The starting design was a nanobody set against a bacterial MIP18 family-like domain-containing protein. All structures and binding effects described here were computed, not measured.

Target sequence: MAKKLTKKDVIDALYNVIDMEIGLDIVNLGFVYGIDIDDDNNVKVVMTLTTPGCPLVAPLQEDVANRLKEIGANDVQVELVWDPPWNPSMMSEEARKRLLGE

Starting nanobody, numbered sequentially along the chain: EVQLVESGGGLVQAGGSLRLSCAASGFTISGDSMGWYRQAPGKQRVVVASISTKGSTWYANSVKGRFTISRDNAKNTVYLQMNSLKPEDTAVYYCARYHFGDNLVNVSWGQGTQVTVSS

Predicted structure:
């Protein structure tokens, strides 16, 4: 049965995508700037990383795509952007507590 | 309508100081992390400093010890105190608001204020 994906479904899956250098998921890290889901369950994720040219970019993009396909996404597009540049204040309150001792 | 209005920029000699202000309207800054970015001519916009809702601060290495970000929630205003200015600090400085909707971070920008540091 094809289930129409919601933004919550996508976000829940993205919590499983871990930045291996930092050891936290990309949602709590504030890397996810946008999610678009169309009526056919095609999903576009707009995201960033801490540094352009990181060698972990391709594995991370593949992990995003694979996990979204696992929950029923039809086509997955992962768009990397570098504006706005990321900084630690873009992390969730939970991530700042864990990583920065807030 | 959400607005961020920067002020306090200008021309200053190297070694001098400036204080930038960012007046926010349309939202209350107390619930959001805030930051300052800058863009030098011909370069990408980079983060300079940021401050969380709990007052934790972060600084780019190039400005540590010289710049101080602060917030005044009662005045709905964020500041950037810039000391010991260098010509390489010349840039347009932008105030930024970070807010979370549905666990996604969104960034709102001001129009920027020019800082020019002469040697």
């Amino acid at each position: 049965m094809a289930k129409k994906l919601t933004k919550k479904d996508v976000i829940d899956a993205l919590y499983n995508v871990i930045d291996m250098e930092i050891g936290l998921d990309i949602v709590n890290l504030g890397f996810v700037y946008g999610i678009d889901i169309d009526d056919d369950n095609n999903v576009k994720v707009v995201m960033t990383l801490t540094t352009p040219g990181c060698p972990l970019v391709a594995p991370l993009q593949e992990d995003v795509a694979n996990r979204l396909k696992e929950i029923g996404a039809n086509d997955v597009q992962v768009e990397l952007v570098w504006d706005p540049p990321w900084n630690p204040s873009m992390m969730s309150e939970e991530a700042r507590k864990r990583l920065l001792g807030e | 309508e959400v607005q961020l209005v920067e002020s306090g920029g200008g021309l200053v000699q190297a070694g001098g100081s400036l204080r930038l202000s960012c007046a926010a309207s349309g939202f209350t800054i107390s619930g959001d992390s805030m930051g300052w970015y800058r863009q030098a001519p011909g370069k990408q916009r980079v983060v300079v400093a940021s401050i969380s809702t709990k007052g934790s601060t972060w600084y780019a290495n190039s400005v540590k010890g010289r710049f101080t970000i602060s917030r005044d929630n009662a005045k709905n205003t964020v500041y950037l105190q810039m000391n010991s200015l260098k010509p390489e600090d010349t840039a347009v400085y932008y105030c930024a608001r970070y807010h979370f909707g549905d666990n996604l971070v969104n960034v709102s920008w001001g129009q920027g204020t020019q800082v020019t540091v002469s040697s």

The nanobody lay along the target's stretch from Asp83 to Glu93. Its framework supplied a salt bridge from Arg45 to target Asp83, while its Tyr37, Val107 and Trp109 covered target Pro84 and Pro85. Binder Tyr37, Ser50 and Tyr98 all hydrogen-bonded to target Asn87. CDR2 faced the target's charged Glu93, Arg96 and Glu102, and in CDR3, Leu104 and Val105 rested on the target segment from Gly30 to Ile35. This design was the initial parent sequence, the standard for each candidate until a better one replaced it.

The first candidate changed lysine 54 to serine and tryptophan 58 to tyrosine in CDR2. The lysine had formed a salt bridge with target Glu93, and the tryptophan had covered target Asn87 and Pro88. Predicted affinity was about the same, and neither edit was kept. Ser54 only grazed target Glu102, while Tyr58 preserved both ring contacts, suggesting that the salt bridge was dispensable and a smaller aromatic could serve.

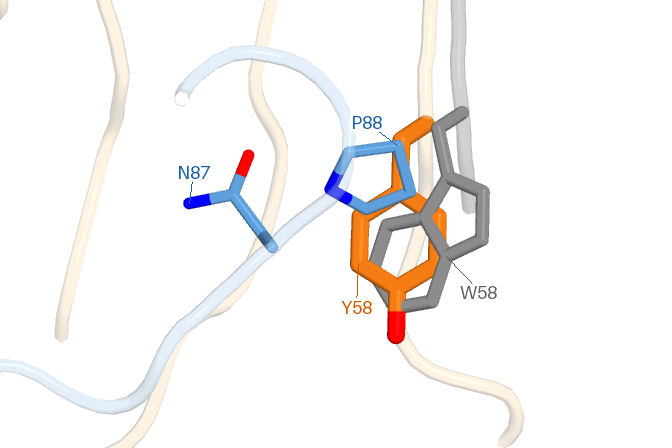
Tryptophan 58 to tyrosine beside target Asn87 and Pro88, with the old side chain gray, the new one orange and target residues blue. In every panel, a dashed line is a polar contact in that particular model; the discussion ignores those that don't recur across predictions.

The next candidate combined serine 56 to aspartate with valine 105 to leucine. Ser56 had hydrogen-bonded to target Glu102, and Val105 had lain against target Gly30, Tyr33 and Met90. Introducing the pair greatly decreased computed affinity. No reliable binding geometry emerged. Repulsion between carboxylates or crowding by leucine could have been responsible.

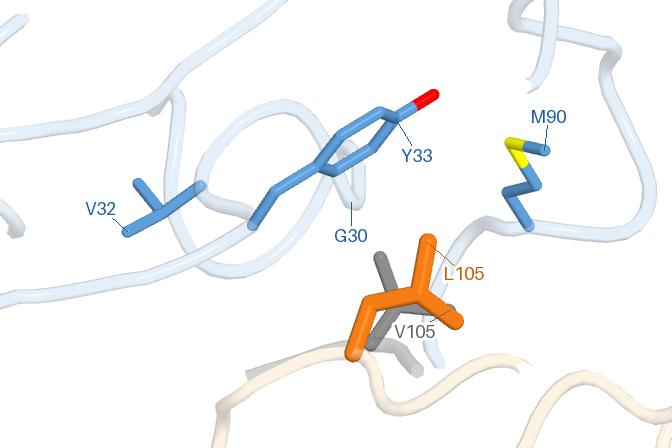
Valine 105 to leucine among target Gly30, Val32, Tyr33 and Met90.

Serine 50 to alanine came with phenylalanine 100 to serine. In CDR2, Ser50 had hydrogen-bonded to target Asn87 and Ser89; in CDR3, Phe100 had covered target Met90, Met91 and Ser92. The edits were expected to make binding far weaker. The complex could not be modelled with confidence, perhaps because a bonding hydroxyl and a broad ring were removed together.

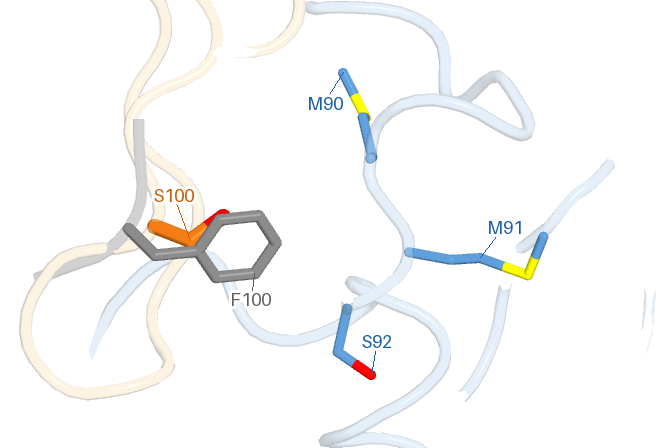
Phenylalanine 100 to serine beside target Met90, Met91 and Ser92.

Serine 52 to glutamine altered a CDR2 residue that sat against target Arg96 and hydrogen-bonded to target Glu102. The model expected binding to fall. The new contacts were uncertain, but glutamine was plausibly too long to reproduce serine's bond.

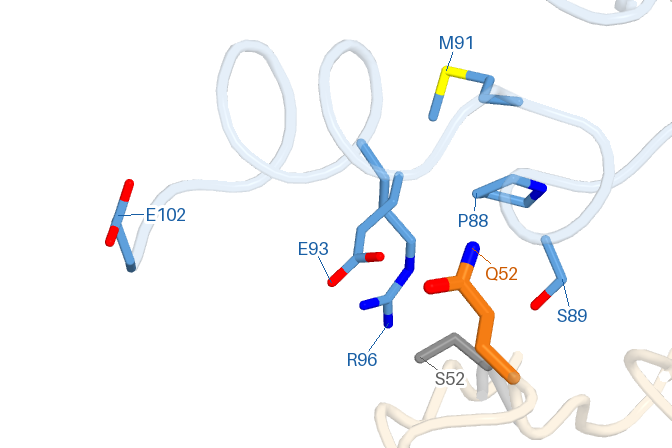
Serine 52 to glutamine near target Ser89, Glu93, Arg96 and Glu102.

Serine 52 to isoleucine put a branched hydrocarbon in the same place, by target Arg96 and Glu102. The predicted strength of binding shrank. No dependable arrangement was found; isoleucine offers no side-chain hydrogen bond and probably suited these charged neighbours poorly.

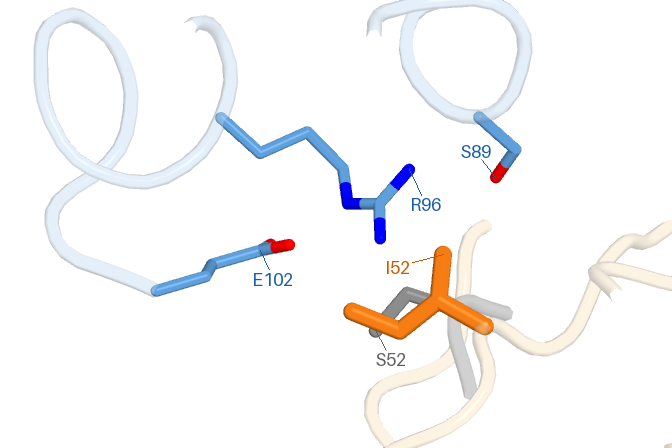
Serine 52 to isoleucine near target Ser89, Arg96 and Glu102.

In CDR1, serine 33 to glutamine lengthened a residue that had touched target Ser89 and hydrogen-bonded to its backbone. This candidate's modelled affinity was far lower than that of the parent sequence. Its placement was unresolved, and so close an approach to the target backbone may have left no room for glutamine.

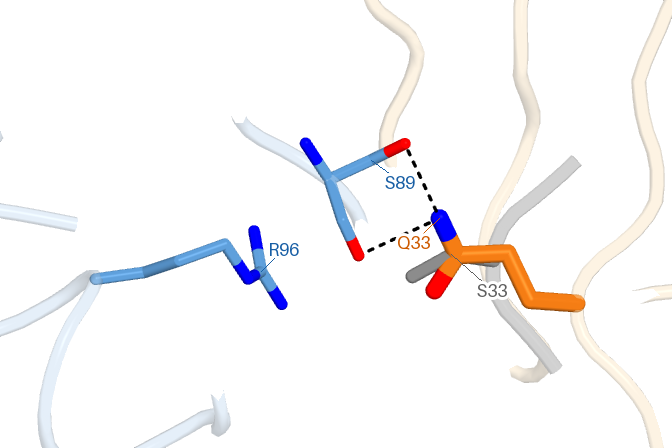
Serine 33 to glutamine beside target Ser89 and Arg96.

In CDR3, asparagine 103 to glycine removed a side chain that had only brushed target Ile11, Tyr15 and Val27. The edit increased predicted affinity, and the candidate became the parent sequence. Gly103 lightly touched target Ile11, Val27 and Val32, while binder Phe100 lost its contacts with target Met90 and Met91. The contacts did not explain the gain; glycine may have allowed a more favorable turn in the loop.

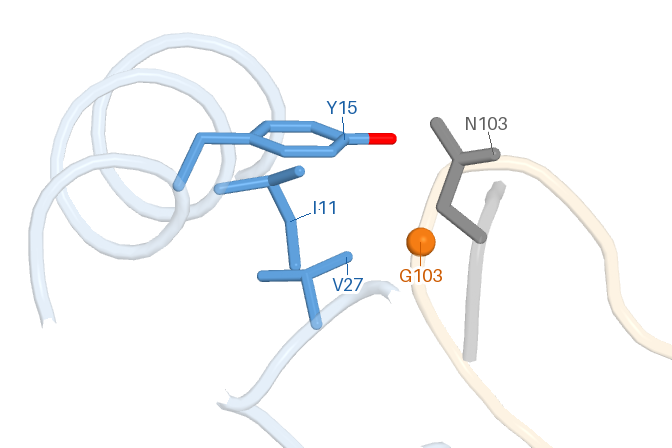
Asparagine 103 to glycine near target Ile11, Tyr15 and Val27.

Isoleucine 51 to glutamine changed a CDR2 residue in marginal contact with target Ser89. Binding was expected to be little different, and the edit was not retained. Glutamine made the same faint contact, consistent with a side chain that contributed little to recognition.

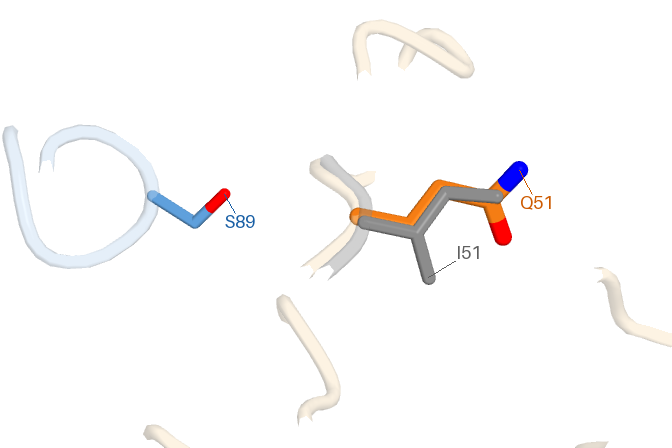
Isoleucine 51 to glutamine near target Ser89.

Glycine 103 to valine placed a branched side chain where the loop had skimmed target Ile11, Val27 and Val32. The model expected binding to fall. Valine nestled against Ile11, and binder Asp102 gained a salt bridge with target Lys7, but a backbone hydrogen bond between binder Val105 and target Val32 disappeared. That pairing apparently mattered more than the added contacts.

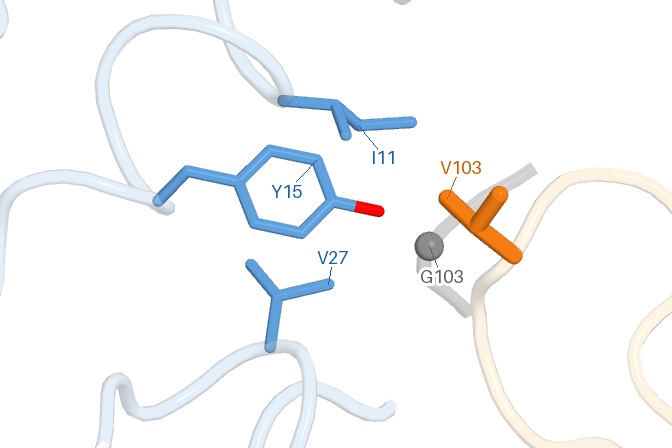
Glycine 103 to valine near target Ile11, Tyr15 and Val27.

Glycine 103 to serine offered a small polar group to the same lightly touched patch. The computed strength of binding declined. Serine met target Ile11 and hydrogen-bonded to target Tyr15, and binder Phe100 regained target Met90 and Met91. Yet the backbone bond to target Val32 was again lost, supporting the inference that glycine helped through loop shape.

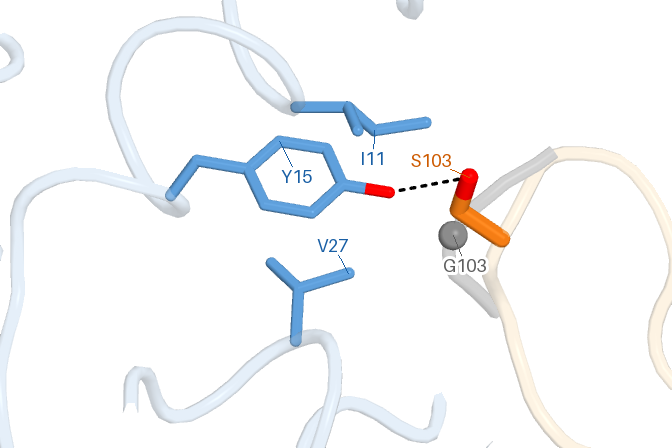
Glycine 103 to serine near target Ile11, Tyr15 and Val27.

Serine 52 to aspartate was paired with phenylalanine 100 to proline. The serine had engaged target Arg96 and Glu102, and the phenylalanine had leaned on target Ser92. Predicted affinity was far below that of the parent sequence. Asp52 formed a salt bridge with Arg96, but binder Thr53 lost its hydrogen bond to that arginine, the bond from position 52 to Glu102 vanished, and Pro100 made no consistent contact. These losses, or a loop distorted by proline, probably outweighed the new charge pair.

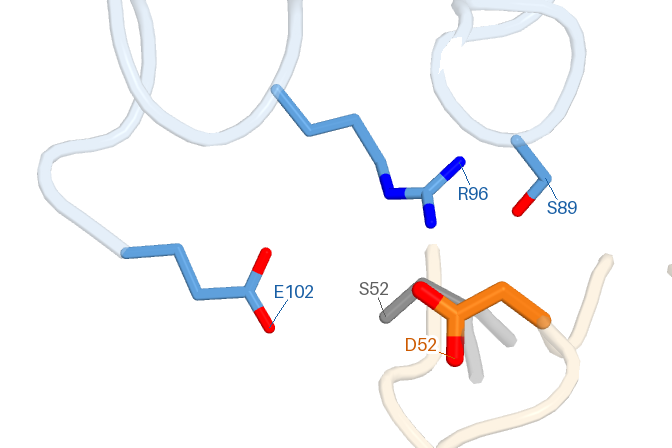
Serine 52 to aspartate near target Ser89, Arg96 and Glu102.

Serine 52 to tyrosine moved the hydroxyl that had bonded to target Glu102 onto a large ring. The edit sharply decreased modelled affinity. No trustworthy complex resulted, presumably because the space beside target Arg96 could not hold the ring.

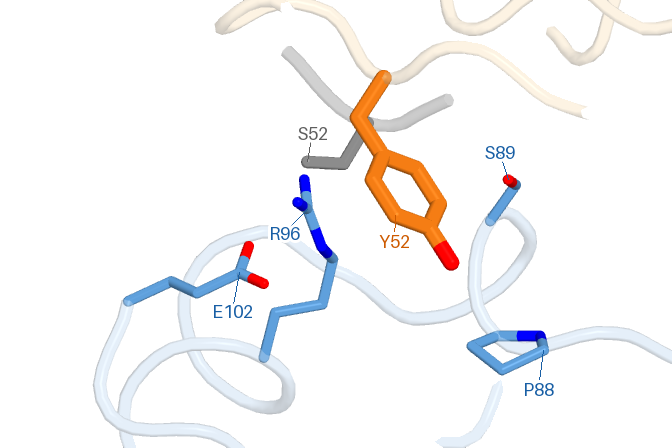
Serine 52 to tyrosine near target Pro88, Ser89, Arg96 and Glu102.

Serine 52 to arginine and glycine 103 to histidine enlarged two small residues, one against target Arg96 and Glu102, the other grazing target Ile11, Val27 and Val32. Together they were expected to make binding much weaker. The binder could not be placed reliably. Arginine may have crowded and repelled Arg96, and histidine may have disturbed the CDR3 turn.

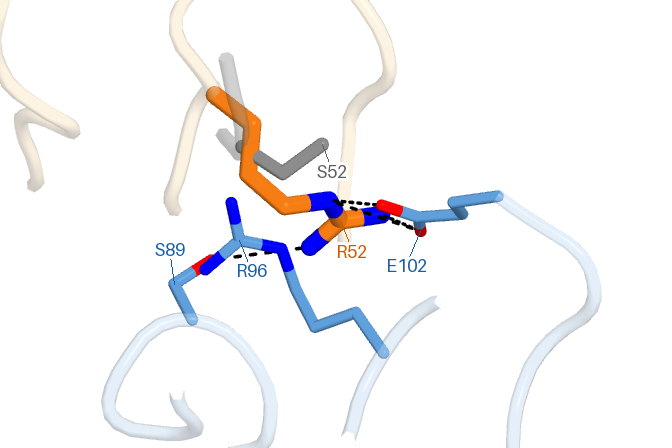
Serine 52 to arginine near target Ser89, Arg96 and Glu102.

Another candidate joined phenylalanine 100 to arginine with valine 105 to isoleucine. Phe100 had touched target Ser92, and Val105 had contacted target Gly30, Tyr33 and Met90. The model expected binding to rise, and both edits entered the parent sequence. Arg100 kept the Ser92 contact and hydrogen-bonded to the backbones of target Val27 and Met90, while Ile105 preserved valine's contacts and its backbone bond to target Val32. Arginine's long reach to backbone carbonyls was a plausible cause, as was a fuller fit by isoleucine, but neither edit was tested alone.

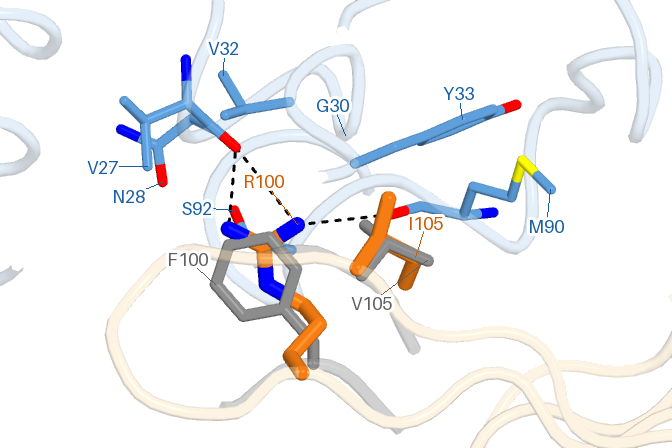
Phenylalanine 100 to arginine and valine 105 to isoleucine among target Val27, Gly30, Val32, Tyr33, Met90 and Ser92.

Isoleucine 51 to proline accompanied tyrosine 98 to aspartate. Ile51 had scarcely reached target Ser89, whereas Tyr98 in CDR3 had hydrogen-bonded to target Asn87 and rested on target Met90. The predicted strength of binding shrank greatly. The geometry was uncertain: aspartate was probably too short to replace the ring, and proline may have deformed the start of CDR2.

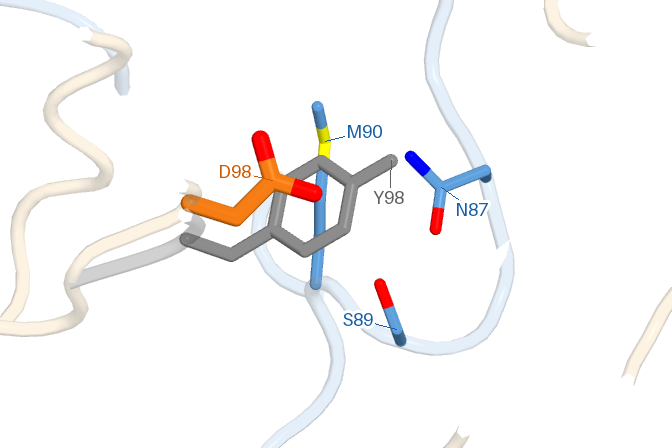
Tyrosine 98 to aspartate near target Asn87, Ser89 and Met90.

In the binder's CDR3, aspartate 102 to leucine replaced an acid that had only brushed target Ile11. Computed affinity was higher than that of the parent sequence, and the edit was carried forward. Leu102 lay against Lys7 and Lys8 in a target helix. Lysines carry long hydrocarbon stems beneath their charges, which likely gave leucine a useful nonpolar surface.

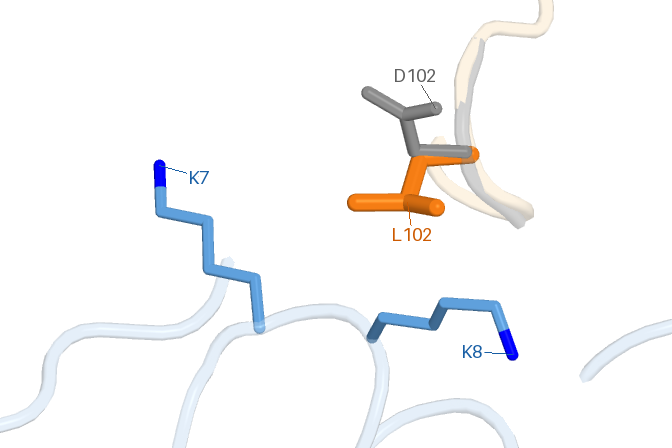
Aspartate 102 to leucine beside target Lys7 and Lys8.

Serine 50 to leucine was combined with arginine 100 to asparagine. Ser50 had bonded to target Asn87 and Ser89, and Arg100 to the backbones of target Val27 and Met90. Introducing both steeply decreased predicted affinity. No clear binding mode remained. Leucine probably crowded a polar site, and asparagine may have lacked arginine's reach.

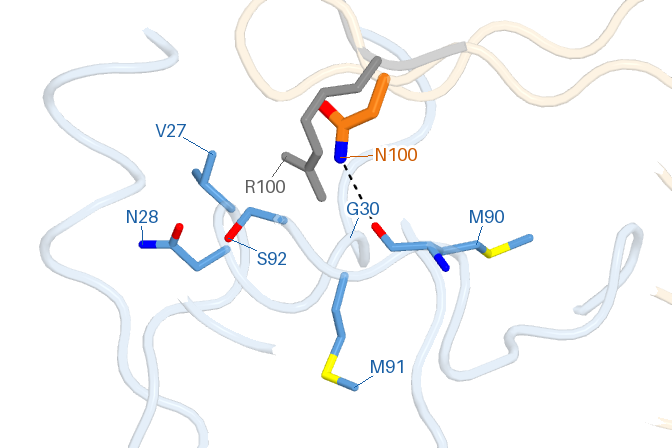
Arginine 100 to asparagine near target Val27, Met90 and Ser92.

Tryptophan 58 to valine removed the CDR2 ring that had covered target Asn87 and Pro88. The edit was expected to make binding weaker. Valine reached only Pro88, although binder Tyr98 gained a contact with target Ser89. Since tyrosine at position 58 had kept both contacts, the site appeared to need the breadth of an aromatic ring.

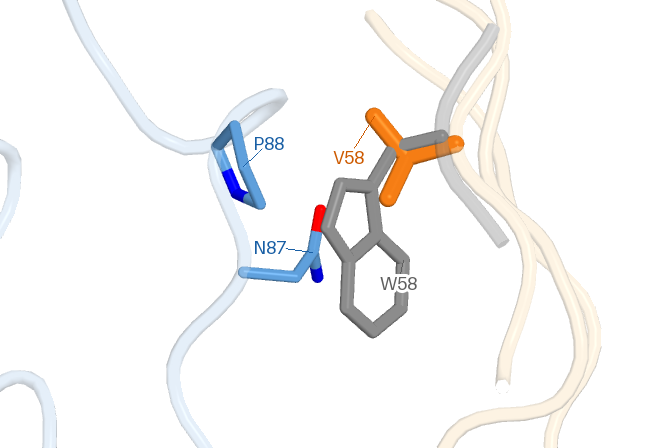
Tryptophan 58 to valine beside target Asn87 and Pro88.

The best design carried phenylalanine 100 to arginine, aspartate 102 to leucine, asparagine 103 to glycine and valine 105 to isoleucine, all in CDR3. Its predicted binding was far better than that of the starting design, with moderate confidence in the modelled interface.

Final sequence: EVQLVESGGGLVQAGGSLRLSCAASGFTISGDSMGWYRQAPGKQRVVVASISTKGSTWYANSVKGRFTISRDNAKNTVYLQMNSLKPEDTAVYYCARYHRGLGLINVSWGQGTQVTVSS

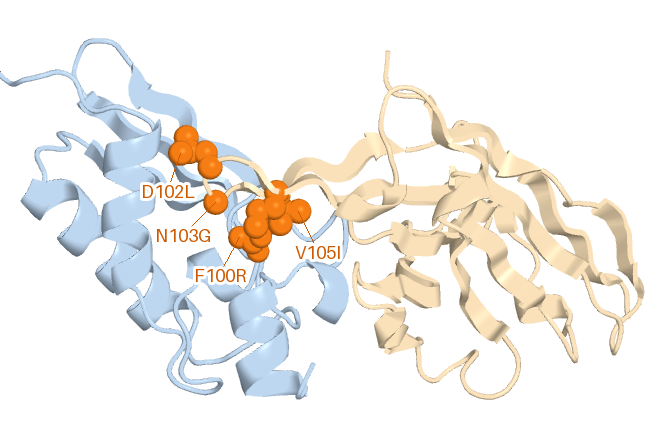
The whole final complex, with the target pale blue, the binder pale orange and the side chains that differ from the start as orange spheres.

The predictions favored a binder that met target Asn87, Ser89, Arg96 and Glu102 with small hydroxyl side chains, most clearly at binder positions 33 and 52 and, on the evidence of paired edits, at 50 and 56. Around these they favored an aromatic at 58 and probably tyrosine at 98, supported by the unvaried contacts of binder Tyr37, Arg45, Leu104, Val107 and Trp109. In CDR3 they favored leucine at 102 against the target's lysines, glycine at 103, and arginine at 100 together with isoleucine at 105. They disfavored enlarging the interface serines, placing acids near target Glu102, and gaining side-chain contacts at the cost of the backbone hydrogen bond to target Val32.